# Designing a minibinder for a bacterial Aha1-like protein

The target is a bacterial Activator of Hsp90 ATPase homologue 1/2-like C-terminal domain-containing protein.

Target sequence: MTPERIRNVTHHVVVNAPIERAFAVFTEQFGAFKPREHNLLAVPIAETVFEPQVGGHIYDRGIDGSICRWARVLAYEPPHRVVFSWDIGPTWQLETDQSKTSEVEVRFTPEDGRRTRVDLEHRHLERHGPGWRSVADGVDGDAGWPLYLGRYLALFNDGGSR

Starting binder: SLSEKEIKKIILEILVEMIKTANKMRIEVQEKIKKDPGNKELQKELNILFKIANALSYMYWLVEQ

A model of the two together, with the target as the first chain:
């Protein structure tokens, strides 16, 4: 028996900020870098909220008050680690069966006291079932995690890191 | 004469209606995919509609700034 190949998606950036600032921006200003064009609601997103505790969600609230809870916070270890689920399946619909969701780990490591390395790893993508490779391709592509991390990085370039 | 704020409001309202239209079409395609999983033409339609809705949503964000 040959085990099915698994595929993890990994990306990183280095930001010009100490670890506490890098973590706080990621978890408290998530809506500032989450691409608004990635939208499962019928209306524009008014805000994206990251609830900073285990059992919290990452959710979008539409301008009409509608809610899309697309992630569950699975670990919250400031200032160095957060894990959340990815509840969006290959048909761009929410998955309510938690056994069919993947996981995103974000780790924060000091580089040199003024900079922080942020490593993102998206694991267990095969749990989405048939079509899981399209989810992997999507989050690994230019419009996926690189876009999130690029916009996140840009938050530290305007006016310097303090 | 319209102020910058009034022009932005009008443009945002137009973008909301375009986004609603694109997303209504997307949701209808997603419902069809539930009934016919693995249909490559439906998946192609879904991808196109997401690209359009994503572009409109980005424009909304730019104007709202």

All structures and effects here are computed, not measured, and come from comparing the predicted interfaces of the designs.

## Both helices against the target loops

What happens when the starting binder receives I27->L/L46->S/Y58->T/Y60->F?

Prediction: Computed binding goes down, and the variant cannot be placed reliably. In the starting design, binder L46 rests on target T91 and W92, Y58 on target E37, and Y60 on target P44, while I27 grazes target A42. The smaller side chains at 46 and 58 may give up useful packing, but no mutation is isolated.

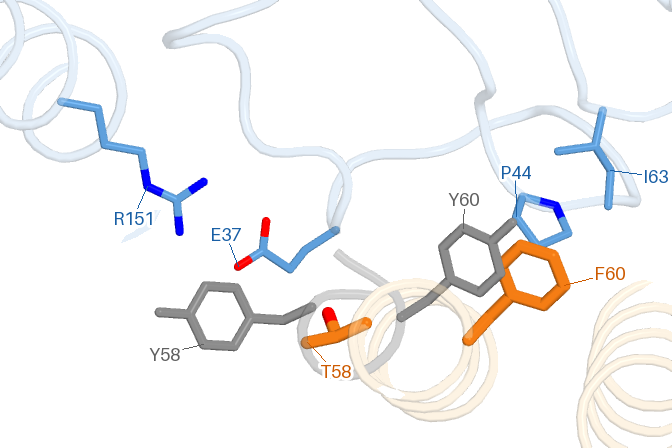
Y60->F and Y58->T near target E37, P44, I63 and R151, with old side chains gray, new ones orange and target residues blue. Dashes in these pictures mark polar contacts in a single prediction; some don't hold up in repeat predictions, and the text doesn't count them.

What does K20->E do on the binder's first helix?

Prediction: It lowers computed binding and leaves the pose uncertain. Lysine lies against target V43, and its long hydrocarbon stem may suit that nonpolar neighbour better than the shorter, negatively charged glutamate.

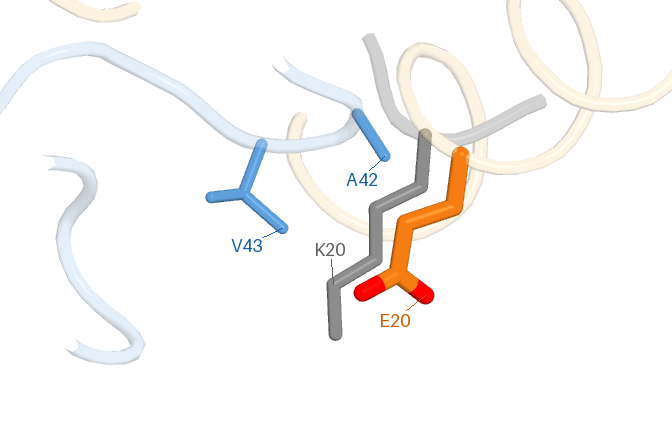
K20->E beside target A42 and V43.

How does F50->T fare on the second helix?

Prediction: Computed binding holds about level. Phenylalanine touches target L40 and W92, whereas threonine reaches only W92. Binder Q30 gains a hydrogen bond to target Q93, R26 loses its bonds to the backbone of target L40 and L41, and V16 leaves target I63. These shifts may offset one another. The starting design remains the current lead.

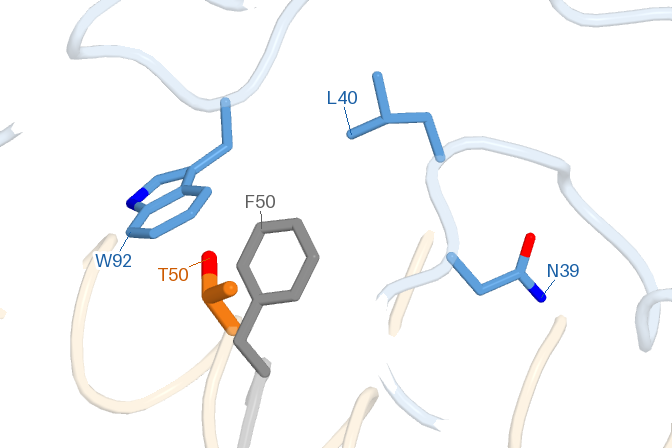
F50->T with target N39, L40 and W92.

What about K20->D?

Prediction: Down goes computed binding, with no dependable pose. Aspartate has even less hydrocarbon than glutamate to offer target V43. The two acids give the same outcome, which could reflect lost packing, reversed charge or both.

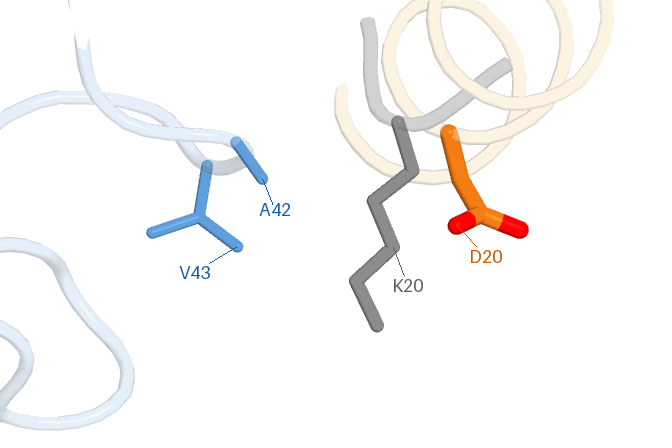
K20->D beside target A42 and V43.

What follows from Q30->K/L46->F/N47->Q/E64->V?

Prediction: Computed binding falls, and the binder's position is unresolved. In the current lead, Q30 hydrogen-bonds to the backbone of target T91 and W92 and lies against Q93, with binder L46 packed alongside. N47 and E64 only brush target W92 and R36, respectively. Losing the glutamine amide or crowding this loop with phenylalanine could each contribute.

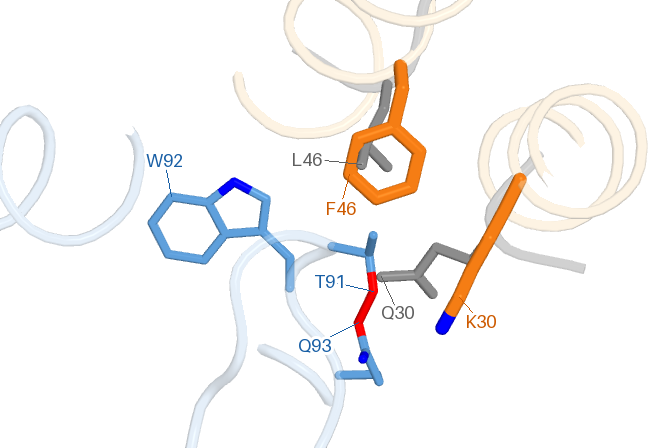
Q30->K and L46->F with target T91, W92 and Q93.

How does the binder respond to V16->G/R26->P/K34->D/F50->M?

Prediction: Computed binding drops sharply, and no trustworthy complex emerges. The mutations replace V16 against target P44 and I63, R26 at the backbone of target L40 and L41, F50 against target L40 and W92, and K34 at the fringe of target Q93. Glycine and proline both tend to destabilize helices, so the first helix itself may suffer.

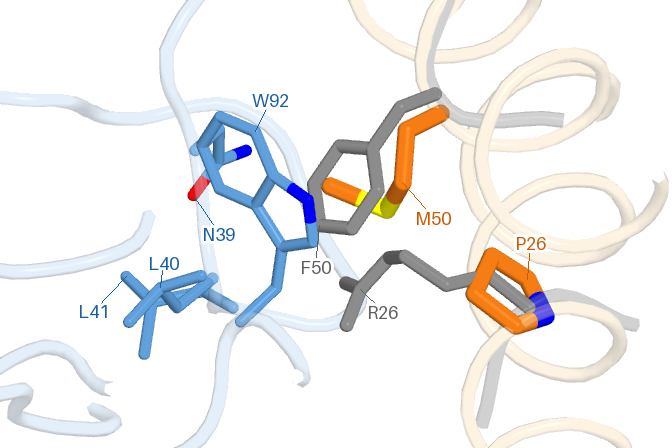
F50->M and R26->P near target N39, L40, L41 and W92, with the variant overlaid on the earlier design's pose.

What is the effect of I19->V/N23->Y/Q30->K/Y60->Q?

Prediction: There is a large fall in computed binding, and the pose is in doubt. Binder N23 and Q30 normally hydrogen-bond to the target backbone, at L41 and A42 and at T91 and W92, respectively. Binder I19 covers target V43 and P44, and Y60 also meets P44. With polar and nonpolar contacts altered together, the cause cannot be singled out.

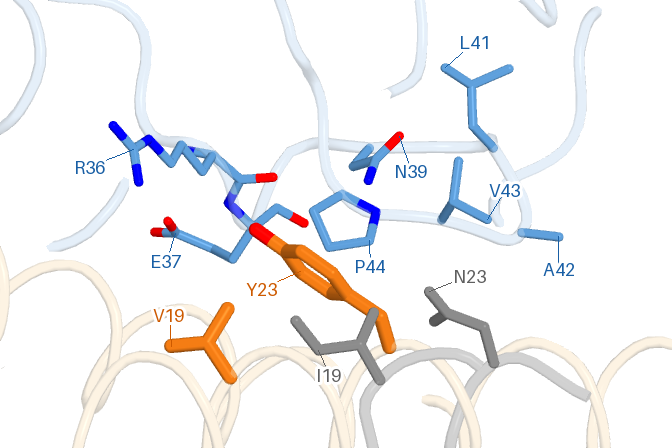
N23->Y and I19->V along target L41, A42, V43 and P44.

## Polar contacts along the target's E37 to L41 stretch

What does R26->Q do?

Prediction: Computed binding goes up by a wide margin. Arginine hydrogen-bonds to the backbone of target L40 and L41, yet glutamine makes no lasting contact. Binder N23 also loses its backbone bonds, and V16 leaves target I63. In exchange, hydrogen bonds form from binder Q30 to target Q93, binder Q43 to the backbone of target P90, and binder N47 to target W92. Removing the long, charged arginine may let the binder settle more comfortably against this second loop. This variant becomes the current lead.

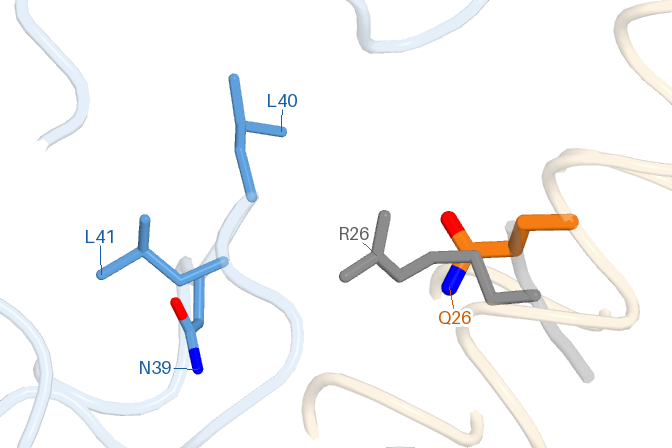
R26->Q near target N39, L40 and L41.

How does Y58->Q compare with the current lead?

Prediction: Computed binding declines. Glutamine still lies against target E37, as tyrosine does. Binder W61 picks up contacts with target P44 and I45, while I19 loses target V43. The broad aromatic ring may help set the binder's position, though the contacts give no clear explanation.

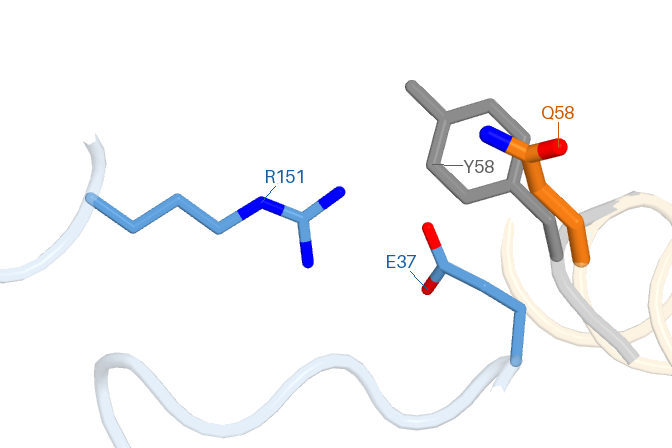
Y58->Q with target E37 and R151.

## The first helix at target V43 and P44

What happens with V16->L?

Prediction: Computed binding goes down steeply. Valine sits against target P44, whereas the larger leucine only skims V43 and P44. Binder I19 loses target V43 and S57 loses target E37, although binder N23 and N54 gain hydrogen bonds to the target backbone and Y60 reaches target I63. Fit seems to matter here as well as hydrophobicity.

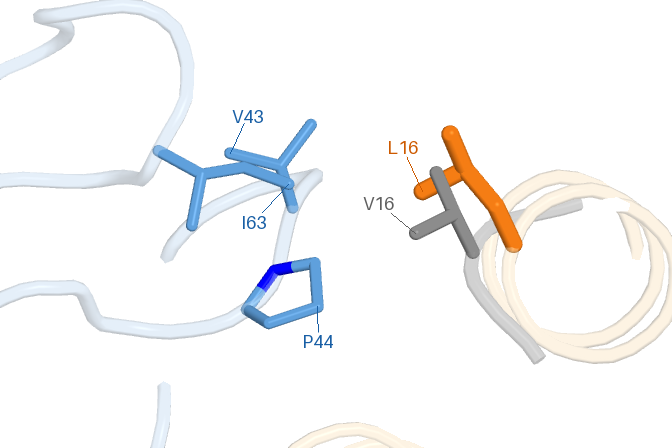
V16->L with target V43, P44 and I63.

And with I19->S?

Prediction: The loss in computed binding is large. Isoleucine covers target V43 and P44, while the small, polar serine hardly reaches A42 and P44. A new backbone hydrogen bond joins binder K20 to target A42, but binder Q30 loses its bond to target Q93 and I33 leaves target T91. The patch probably needs a substantial nonpolar side chain.

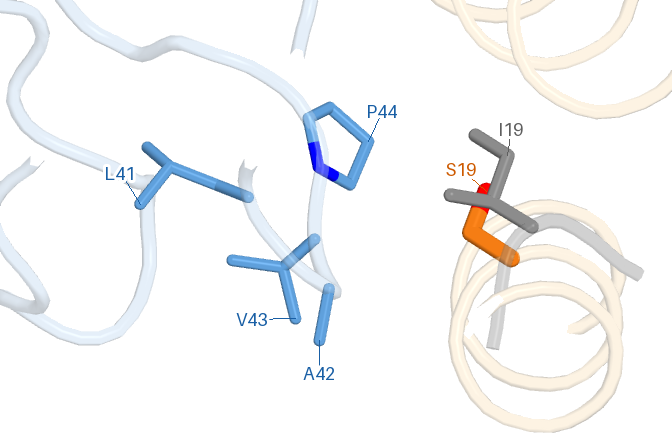
I19->S with target L41, A42, V43 and P44.

What does V16->R bring?

Prediction: Computed binding plunges, and the variant has no settled placement. A long, charged side chain replaces the valine against target P44. Taken with the leucine variant, this suggests that the position favors something compact.

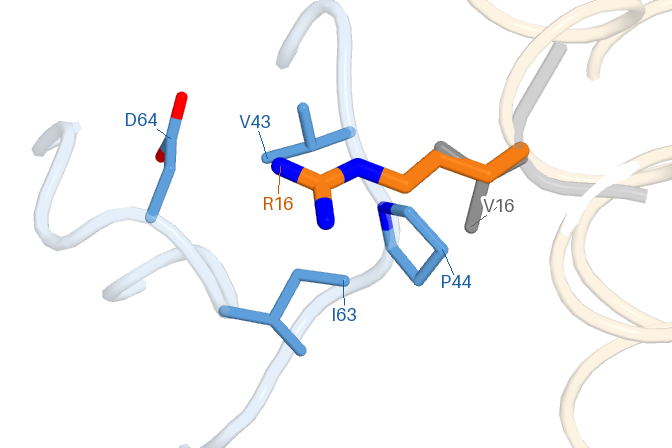
V16->R near target V43, P44, I63 and D64.

## The second helix at target W92, E37 and P44

How does I19->M/L46->A/F50->M/Y58->M fare?

Prediction: Computed binding ends up far lower. M19 keeps target V43 and P44 and adds A42, and M58 keeps target E37. However, A46 loses target W92 and only grazes T91, while M50 loses target L40. Hydrogen bonds from binder Q30 to target Q93 and binder Q43 to target P90 also disappear. Thinner packing around target W92 is a plausible, unconfirmed cause.

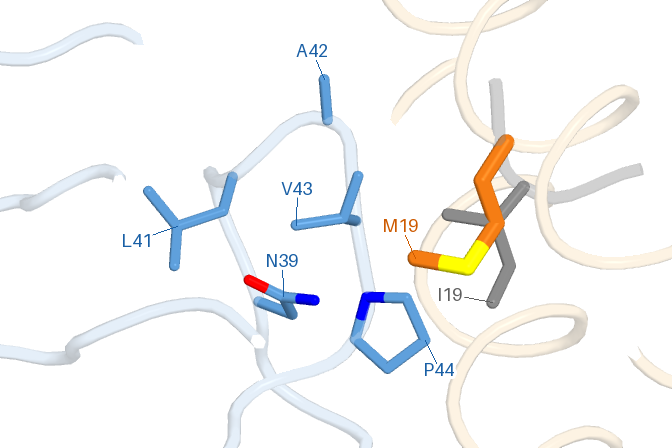
I19->M with target A42, V43 and P44.

What is the outcome of Q43->E/F50->R/Y58->R/Y60->R in the binder?

Prediction: Computed binding falls heavily, with no convincing pose. Arginines replace the aromatics that meet target L40, W92, E37 and P44. Charged glutamate also cannot donate the hydrogen bond that binder Q43 gives to the backbone of target P90. So much charge probably suits these contacts poorly, even with the acidic target E37 nearby.

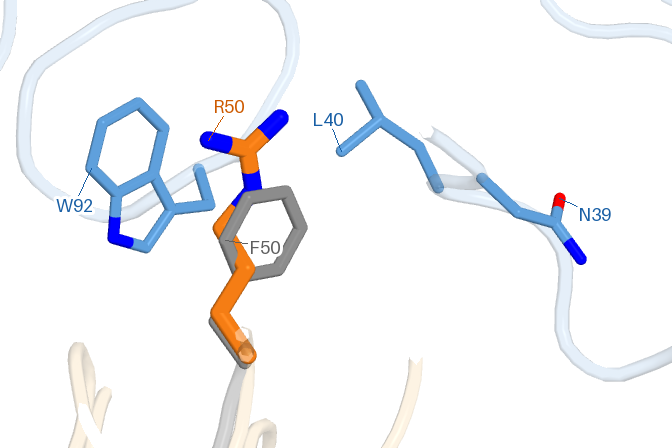
F50->R near target N39, L40 and W92, with the variant superimposed on the earlier design's pose.

What does F50->N do in the current lead?

Prediction: It takes computed binding down a long way. Asparagine keeps target W92 but loses L40. Binder I33 leaves target T91, L46 leaves target W92, and Q43 loses its bond to target P90. Threonine also lost target L40 and was tolerated, so that contact alone is no explanation. Asparagine's greater polarity may matter, or the ring may count for more once position 26 is glutamine.

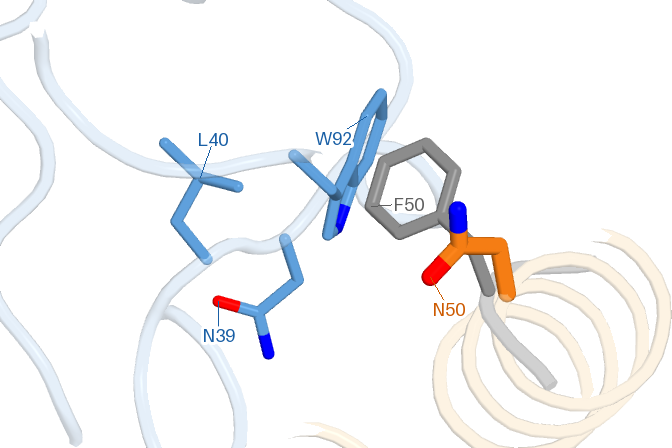
F50->N with target N39, L40 and W92.

How about Y60->E?

Prediction: Computed binding sinks far below that of the current lead, and the pose becomes unreliable. Tyrosine lies against target P44. Aromatic rings pack well on proline, and a charged glutamate is probably a poor substitute.

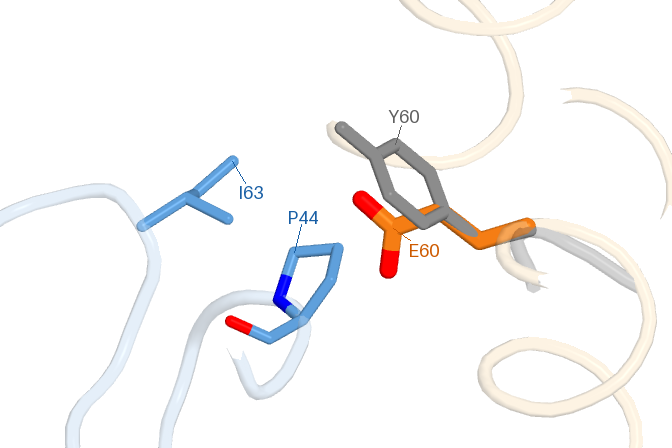
Y60->E near target P44 and I63, with the variant placed on the earlier design's pose.

## Across both target loops

What changes with N23->H?

Prediction: Computed binding goes up. Histidine rests on target A42, as asparagine does, while binder Q30 loses its bond to target Q93 and I33 leaves target T91. The ring may cover the alanine better, but the contacts do not account for the gain. The mutation is carried into the current lead.

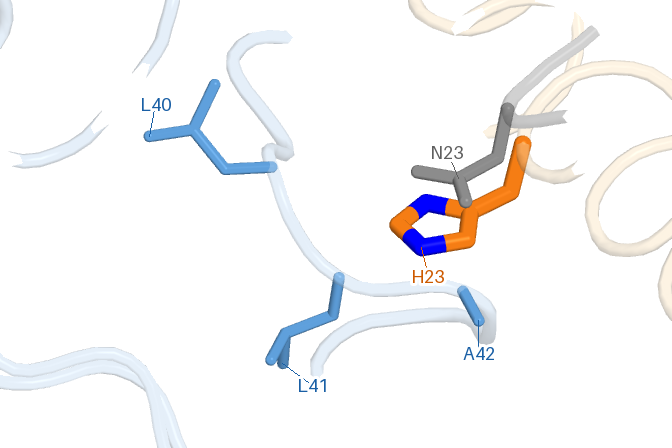
N23->H with target L40, L41 and A42.

What does V29->T/I48->T/N54->F/S57->N produce?

Prediction: Computed binding rises. Where N54 touches only target E37, F54 spans E37, H38, N39 and W92, linking the two loops. N57 keeps serine's contact with target E37 and its hydrogen bond to N39, and also packs against N39. Binder H23 now reaches target L41. Positions 29 and 48 make no persistent target contact before or after. The broader packing is a likely explanation, but the gain belongs to the whole set, which joins the current lead.

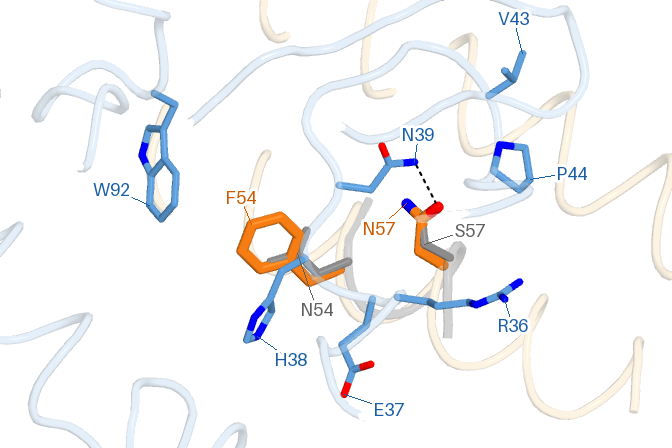
S57->N and N54->F with target E37, H38, N39 and W92.

How does the binder fare with I19->Q/Q30->T/Q43->W/Y60->L?

Prediction: Computed binding goes down markedly. Q19 keeps target V43 and P44 and adds a hydrogen bond to the V43 backbone, and L60 still meets target P44. T30 and W43 pack against the target's P90 to Q93 loop but lose the glutamines' backbone bonds to T91 and P90. Despite some new contacts elsewhere, binder K20, H23 and L46 lose target V43, L41 and W92, respectively. The lost bonds and packing may outweigh the additions.

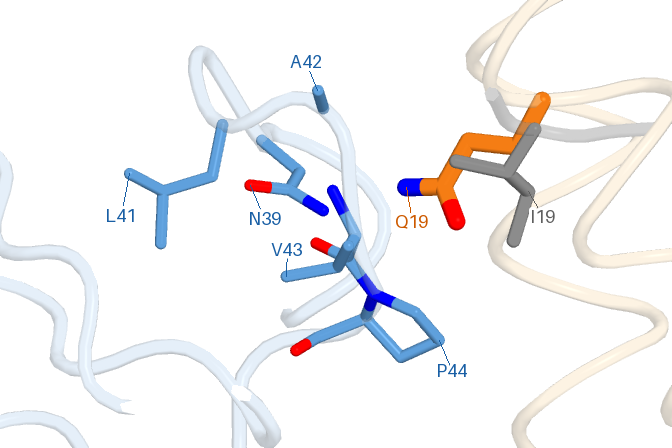
I19->Q with target L41, A42, V43 and P44.

## What this target wants from a binder

The best design overall carries N23->H/R26->Q/V29->T/I48->T/N54->F/S57->N. Its computed binding is far above that of the starting design, and its interface is predicted with confidence.

Final binder: SLSEKEIKKIILEILVEMIKTAHKMQIETQEKIKKDPGNKELQKELNTLFKIAFALNYMYWLVEQ

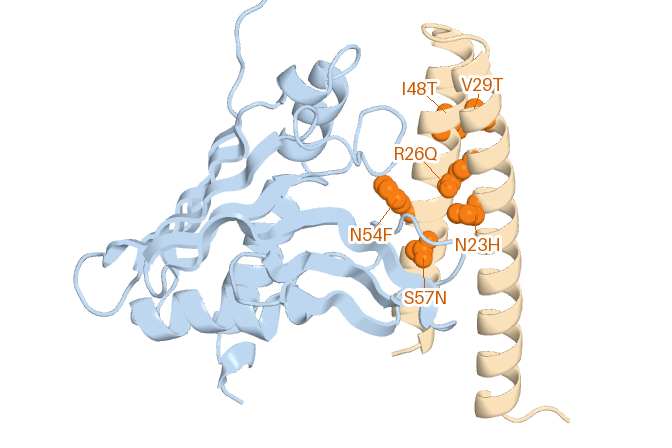
The final complex, with the target pale blue, the binder pale orange and side chains that differ from the start as orange spheres.

Against target V43 and P44, the predictions favor a compact valine at binder position 16, a substantial nonpolar side chain such as isoleucine at 19, lysine at 20 and tyrosine at 60. Histidine is preferred to asparagine at 23, beside target L41 and A42.

At the target's P90 to Q93 loop, the favored design combines hydrogen bonds from binder Q30, Q43 and N47 with packing from L46 and F50. Near target R36 to N39, it uses aromatics at binder positions 54, 58 and 61 and a hydrogen-bonding amide at 57. Several of these residues were changed only in groups, and W61 never, so their individual importance is uncertain.

The predictions argue against acids at binder positions 20 and 60, leucine or arginine at 16, serine at 19, asparagine at 50 and glutamine at 58. They also favor glutamine over arginine at 26, even though arginine makes hydrogen bonds there, so a contact is best judged by how the whole binder sits with it.